The target here is a cytidyltransferase-like domain-containing protein, of which the chain shown may be only one domain. The binder is a nanobody, a single antibody domain that reaches its target mainly through three loops, CDR1, CDR2 and CDR3. Every structure and every binding effect described below comes from computation, not from an experiment. Residues are numbered sequentially along each chain.

Target sequence: MFYKNVSLVTGGFDPIHSGHISYFSRAKDFSDFLVVGINTEEWLTRKKGQYFQSWKERAEIIRHLTMVDAVITVPDDDQGSACGAIAKCLEIADKVIFCNGGDRGKSNTPETDKYGENPRVQFEFGIGGDDKMNSSSWILKGYFDRQRKLLGI

Starting nanobody: QVKLEESGGGSVQAGGSLRLSCAASGHTVNVLMAGWFRQVPGKEREGVARIYTRRGTTWYADSVRDRFTISQDNAKNTVYLQMNSLKLEDTAIYYCTLLGDEEGEYYHFKTVWGQGTQVTVSS

A model of the two together, with the target as the first chain:
Amino acid sequence: MFYKNVSLVTGGFDPIHSGHISYFSRAKDFSDFLVVGINTEEWLTRKKGQYFQSWKERAEIIRHLTMVDAVITVPDDDQGSACGAIAKCLEIADKVIFCNGGDRGKSNTPETDKYGENPRVQFEFGIGGDDKMNSSSWILKGYFDRQRKLLGI
Amino acid sequence: QVKLEESGGGSVQAGGSLRLSCAASGHTVNVLMAGWFRQVPGKEREGVARIYTRRGTTWYADSVRDRFTISQDNAKNTVYLQMNSLKLEDTAIYYCTLLGDEEGEYYHFKTVWGQGTQVTVSS
Repeated sequence: MFYKNVSLVTGGFDPIHSGHISYFSRAKDFSDFLVVGINTEEWLTRKKGQYFQSWKERAEIIRHLTMVDAVITVPDDDQGSACGAIAKCLEIADKVIFCNGGDRGKSNTPETDKYGENPRVQFEFGIGGDDKMNSSSWILKGYFDRQRKLLGI
Repeated sequence: QVKLEESGGGSVQAGGSLRLSCAASGHTVNVLMAGWFRQVPGKEREGVARIYTRRGTTWYADSVRDRFTISQDNAKNTVYLQMNSLKLEDTAIYYCTLLGDEEGEYYHFKTVWGQGTQVTVSS
């Protein structure tokens, strides 16, 4: 394989914020090569009703962060899982260290169902402190609320 | 399609030098990493050297550190492996490889391998 260990983080990152930077930096500490899997516009639309920035815009921003070594698309599946991103990383590394944020559970996820017994996949939890998945949504909601006041809607 | 063409292999006496070249042609959106692997027949393929193209950072296997140097010429889409102080155990088929994005709406890993070039070191 190209790498002994690869760290993987996944998410919408729409928009990216400082909590994501902490998350990426902590994930990088597990390996010499950090992959960021970015969910599609379709995944965001299904999960949140719409997307804010295109996949390409999010990828261009994220791939220029100092701790990020590669960016990939998370293949969209029926469960909205990261399993496709893990599979892509297994093609290039002996071991994939899948890093979960502080709000992800340790069991009963599609990823643990598929890879929980796989010796080439290591799960890490609580990465990046108490950074919630909804932080991007809270940023956007705050913006919408300010715009509604500004426009008198 | 991306194609890789290796050159510069051959026979050399121990202590000698060779320079391998790997030229990429075809359409690629973004090259993330280029590298060299080698394989002795009947053994597993092993990594030799890598360059992470955006940052220019390098990695070397312990067996070649301080003897081999990987470099890139982005204007020519070419990666080089300078192999100095060659030893008998460096005899192998050397494969150029490239990890990058495939062209399209969404990025995913695309791995490309060269055909391989023989390096033979004799005493």

In the starting model, the nanobody covers a largely nonpolar face of the target, with polar groups along one edge. From CDR3, its F109 lies against target residues V35, A70, I72, K88 and I92, while Y106 and Y107 cover W55 and the strand around T73. M33 in CDR1, T97 and T111 in CDR3, and the framework residues F37 and W113 all gather around the target's F2. CDR2 handles the polar edge: R55 forms a salt bridge with the target's D69, and R50 and R54 hydrogen-bond to the target's backbone. Each round below tests one or two mutations on the incumbent, the best design so far.

The first round tests T111A, near the end of CDR3. The mutant is a better predicted binder than the starting design and becomes the incumbent. T111 touches the target's F2, and A111 touches it too, so the contact itself survives. A likely reason for the gain is polarity: alanine lacks threonine's hydroxyl, and so may sit more comfortably beside a phenylalanine.

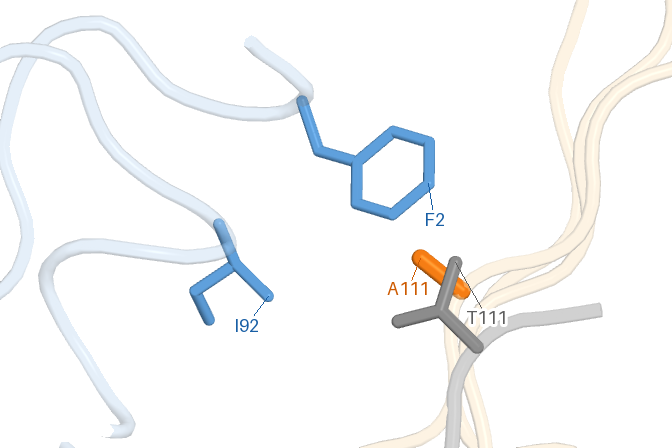
T111A beside target residues F2 and I92, with the old side chain in gray, the new one in orange and the target's residues in blue. The close-ups each come from a single predicted structure, whose polar contacts are dashed; the text goes by what most predictions agree on, which may be fewer bonds.

The next round combines M33W in CDR1 with Y106F in CDR3. The pair is predicted to bind far worse, so the incumbent stays. Before the change, M33 rests on the target's F2 and Y106 on its W55; afterwards, the model cannot place either new side chain with confidence. Tryptophan is much bulkier than methionine and may not fit the space by F2, but with two mutations made together, this round cannot say which one does the harm.

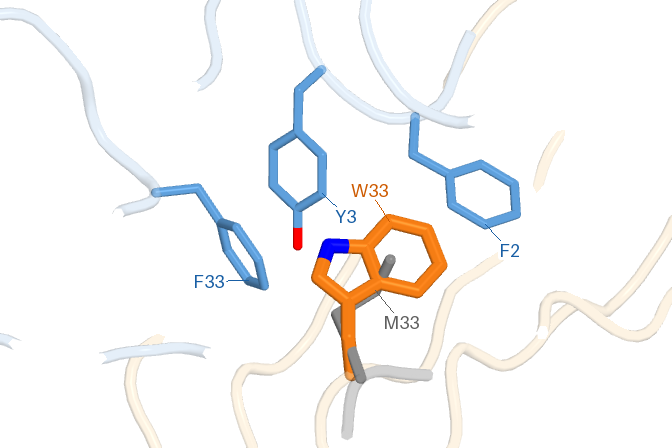
M33W near target residues F2, Y3 and F33.

Now two CDR2 mutations arrive together, Y52N and R54K. The double mutant is a better predicted binder and replaces the incumbent. Y52 had leaned on the target's Y3; N52 instead hydrogen-bonds to the target's D69. K54 keeps R54's side-chain hydrogen bonds to the backbone of the target's R63 and V68 and adds one to L65. Elsewhere, the binder's R50 picks up contact with Y3 as L99 loses it, and Y107 shifts a backbone hydrogen bond from K88 to T73. The extra polar contacts plausibly suit this polar edge, though the credit cannot be divided between the two mutations.

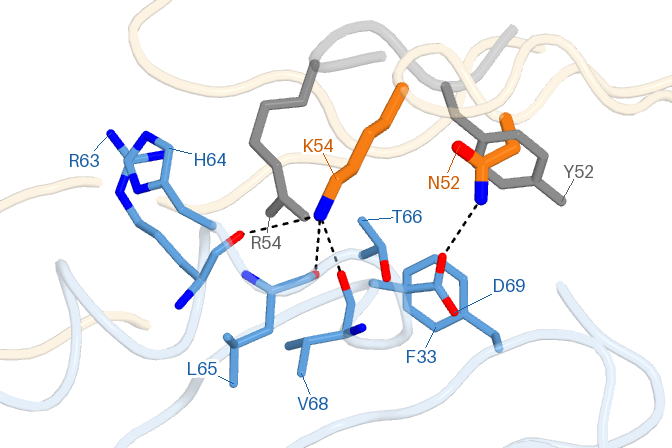
Y52N and R54K near target residues F33, R63, H64, L65, T66, V68 and D69.

D101V, in the middle of CDR3, follows. It is predicted to stabilize the complex, and the incumbent now carries it as well. The contacts say little about why: both D101 and V101 only graze the target's V71. Around them, the binder's Y107 gains contact with the target's I72, and M33 gives up its contact with Y3. Perhaps it helps simply to remove a negative charge beside a nonpolar valine.

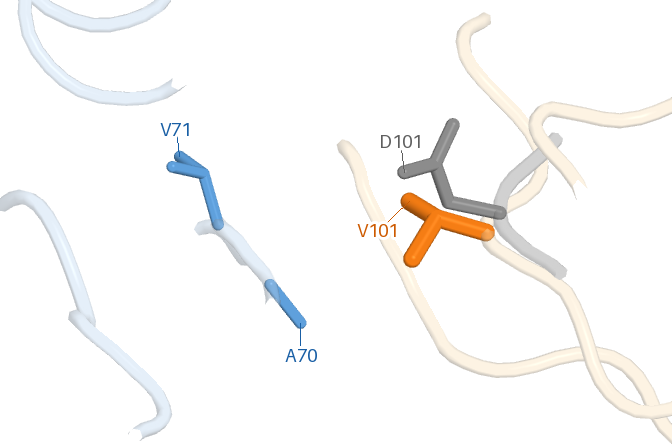
D101V near target residues A70 and V71.

Attention moves to F109, the CDR3 residue that now touches the target's V35, I72, K88, C89 and I92. The mutation is F109R, and it is predicted to destabilize the complex severely; the incumbent is kept. The phenylalanine's broad contact gives way to an arginine with no confidently modelled position. The simplest inference is that a charged side chain is poorly suited to surroundings that are mostly nonpolar, with the positively charged K88 at hand.

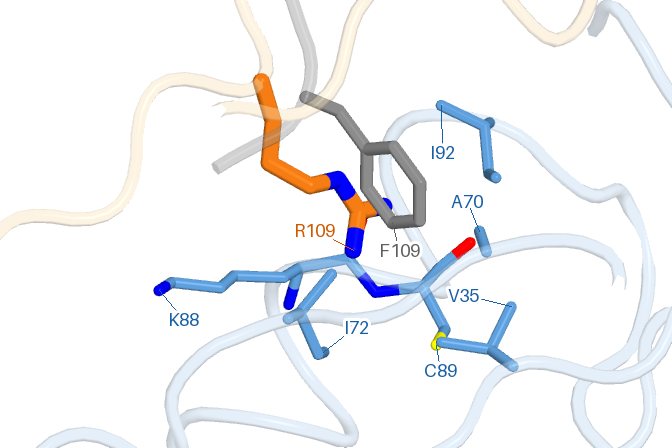
F109R among target residues V35, A70, I72, K88, C89 and I92.

A gentler change at the same position, F109Y, is paired with Y106N. This pair, too, is a far poorer predicted binder, and the incumbent does not change. Y106 had rested on the target's T73 and F109 on its nonpolar patch, yet neither N106 nor Y109 settles into a reliable position. Tyrosine keeps the ring but brings a hydroxyl into a nonpolar setting, while asparagine gives up a ring altogether. Either could be costly, and the pair does not separate them.

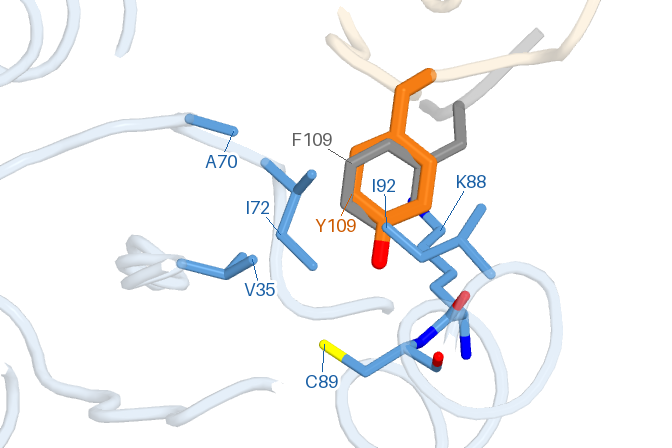
F109Y among target residues V35, A70, I72, K88, C89 and I92.

What if residue 109 stays nonpolar but loses its ring? F109L is predicted to bind worse, though the drop is not as large as with F109R, and the incumbent holds. L109 still touches the target's I72, C89 and I92 but no longer reaches V35 or K88. The binder's R50 also loses its hydrogen bond to the backbone of F2, and A111 its contact with F2. Leucine is smaller than phenylalanine and probably covers too little of the patch.

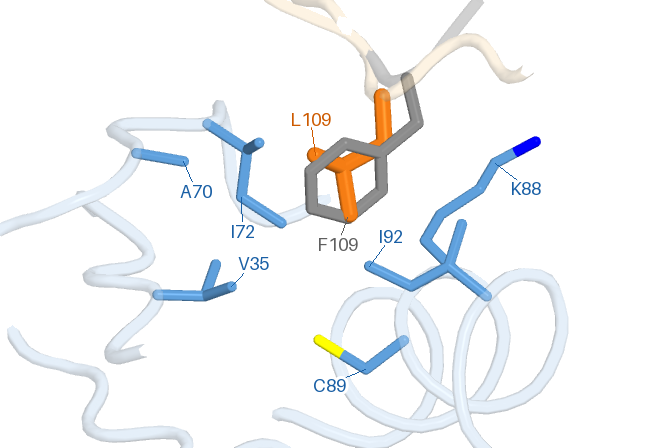
F109L among target residues V35, A70, I72, K88, C89 and I92.

Y106F returns, this time alone. It binds about as well as the incumbent by prediction, so nothing is carried forward. Y106 and F106 both rest on the target's T73, which suggests that the ring matters more here than the hydroxyl. The result also makes Y106F a less likely culprit in its earlier pairing with M33W, although the incumbent has changed since then.

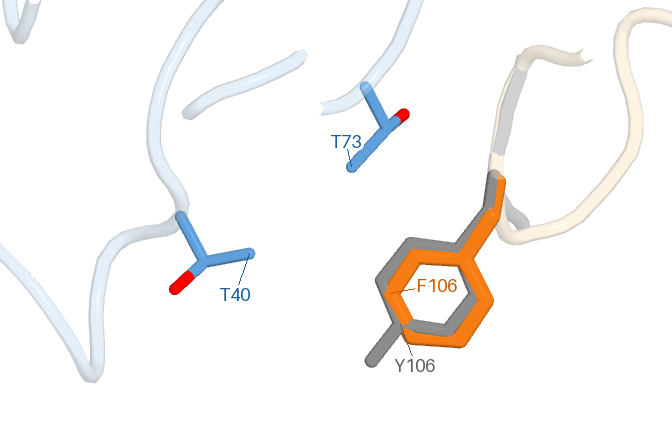
Y106F near target residues T40 and T73.

The following round enlarges two nonpolar residues at once, with L32W in CDR1 and L99W in CDR3. The double mutant is predicted to bind far worse, and the incumbent remains. W32 keeps L32's contacts with the target's F33 and A70. W99 keeps contact with I92 but loses F2, and the binder's A111 loses F2 as well. More surface does not mean more contact here; the added bulk may disturb a close fit, though which tryptophan is to blame stays open.

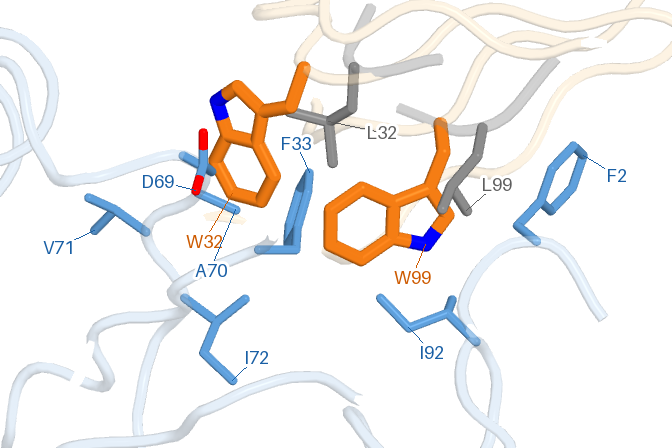
L32W and L99W near target residues F2, F33, D69, A70, V71, I72 and I92.

R50V in CDR2 comes with G104W in CDR3. Together they are predicted to destabilize the complex badly, and the incumbent stands. R50 hydrogen-bonds through its side chain to the backbone of the target's F2 and lies against Y3; V50 holds no lasting contact with the target. Position 104 has none before or after. Losing R50's contacts may contribute, but so may placing a large tryptophan where a glycine was.

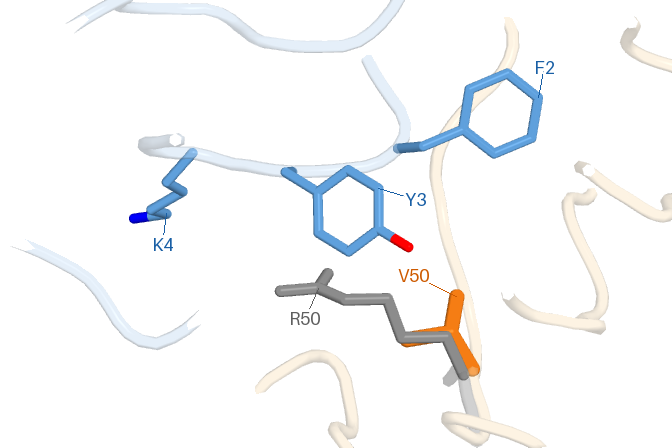
R50V near target residues F2, Y3 and K4.

R50L tests the same CDR2 position on its own. The outcome is essentially level with the incumbent, which is retained. L50 gives up the hydrogen bond to F2's backbone and the contact with Y3, but rests on F2 itself. The binder's M33 gains Y3, while R55 loses its hydrogen bond to the backbone of T66. Nonpolar contact seems able to make up for the lost polar one, so an arginine is not strictly required.

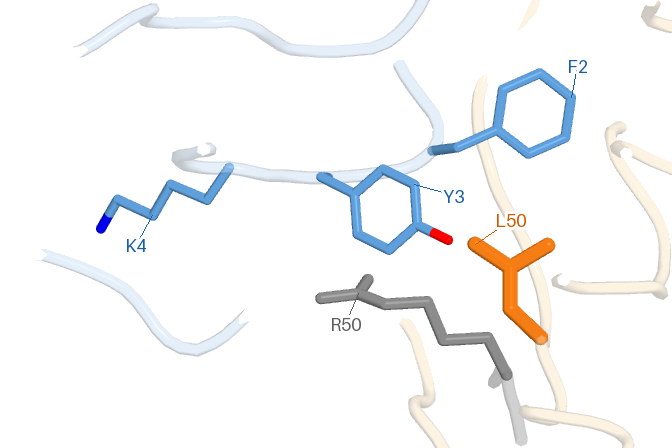
R50L near target residues F2, Y3 and K4.

N30D, in CDR1, places a negative charge near the target's positively charged R63. Its predicted binding is about the same as the incumbent's, so the design is unchanged. N30 makes only slight contact with R63, whereas D30 forms a salt bridge with it. The new pairing brings no clear gain, perhaps because both charges must give up water to meet.

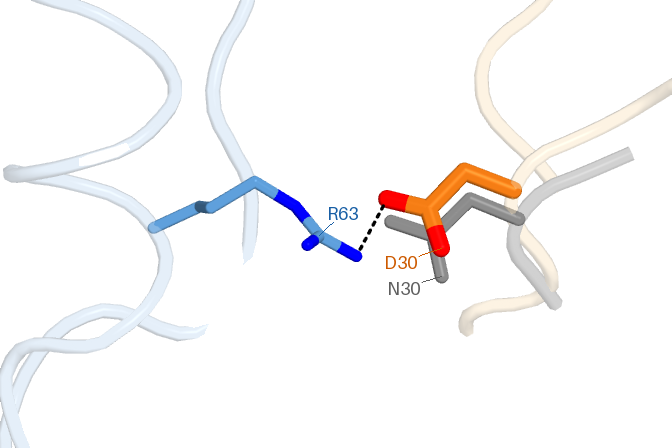
N30D near target residue R63.

F109Q puts a polar but uncharged side chain at the key CDR3 position. It is a far poorer predicted binder, and the incumbent is kept. F109's contacts with V35, I72, K88, C89 and I92 are replaced by a glutamine whose placement is uncertain. Since glutamine carries no charge, polarity alone looks sufficient to spoil this site.

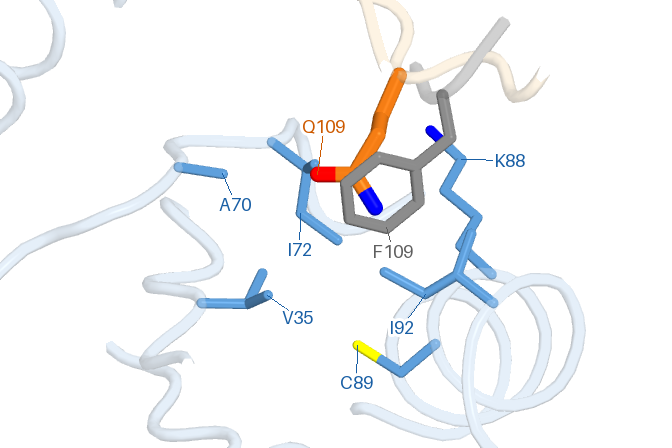
F109Q among target residues V35, A70, I72, K88, C89 and I92.

M33D swaps a nonpolar CDR1 residue for a charged one. Despite that, it is predicted to bind about as well as the incumbent, which stays in place. M33 touches the target's F2; D33 turns to Y3 instead, making both a hydrogen bond and packing contact. The new polar contact probably offsets the lost nonpolar one.

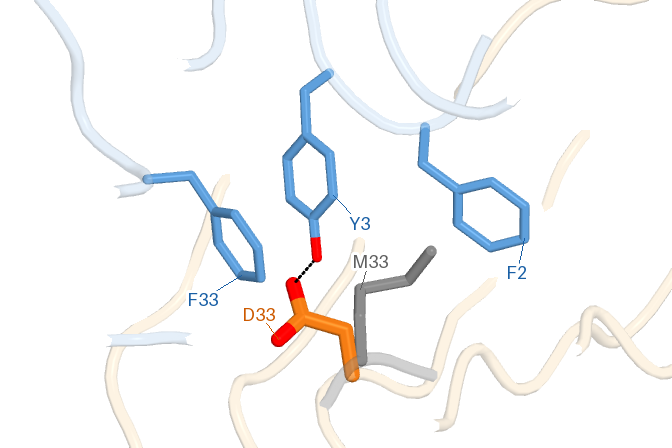
M33D near target residues F2, Y3 and F33.

Y107I, in CDR3, removes an aromatic ring. The prediction is again a near tie, and the incumbent carries on. I107 keeps every listed contact: its side chain still meets the target's W55 and I72, and its backbone still hydrogen-bonds to T73. Those hydrogen bonds do not depend on the side chain, and a branched nonpolar residue appears to cover the rest.

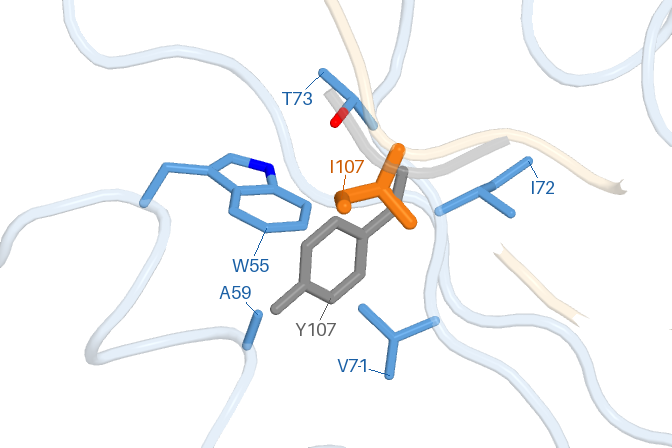
Y107I near target residues W55, A59, V71, I72 and T73.

The best design overall therefore carries T111A, Y52N, R54K and D101V, and it is a far better predicted binder than the starting nanobody.

Final nanobody: QVKLEESGGGSVQAGGSLRLSCAASGHTVNVLMAGWFRQVPGKEREGVARINTKRGTTWYADSVRDRFTISQDNAKNTVYLQMNSLKLEDTAIYYCTLLGVEEGEYYHFKAVWGQGTQVTVSS

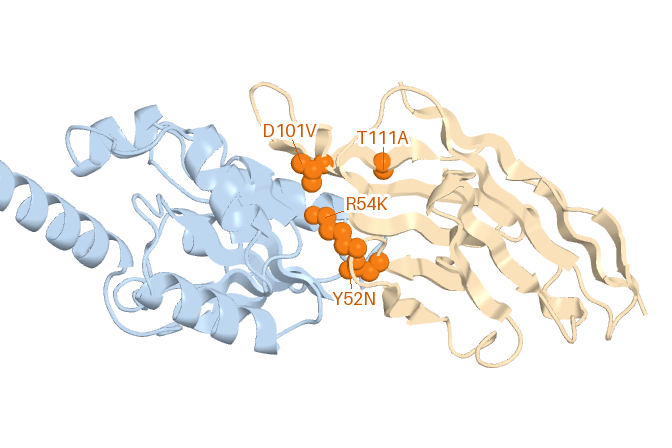
The whole final complex, with the target in pale blue, the binder in pale orange and the side chains that differ from the start as orange spheres.

What do the predictions favor against this target? Above all, a large, nonpolar aromatic at binder position 109, facing the target's V35, I72, K88, C89 and I92. Leucine is too small, arginine and glutamine fail badly, and tyrosine fares no better in its one, paired, test. Around the target's F2, a small nonpolar residue suits position 111. Valine is preferred to aspartate at 101, for reasons the contacts leave unclear.

Along the polar edge, N52 and K54 are favored as a pair. Their contacts are not among the main ones in the final model, however, so the explanation for their gain remains tentative. R55, which keeps its salt bridge with the target's D69, was never varied, and there is no predicted reason to disturb it.

Other positions are more forgiving: 106 accepts tyrosine or phenylalanine, 107 tyrosine or isoleucine, 50 arginine or leucine, 33 methionine or aspartate, and 30 asparagine or aspartate. The clearest thing to avoid is a polar or charged side chain at 109. Tryptophans at 32, 33, 99 and 104 also deserve caution, but each was tried only alongside another mutation, so none is condemned on its own.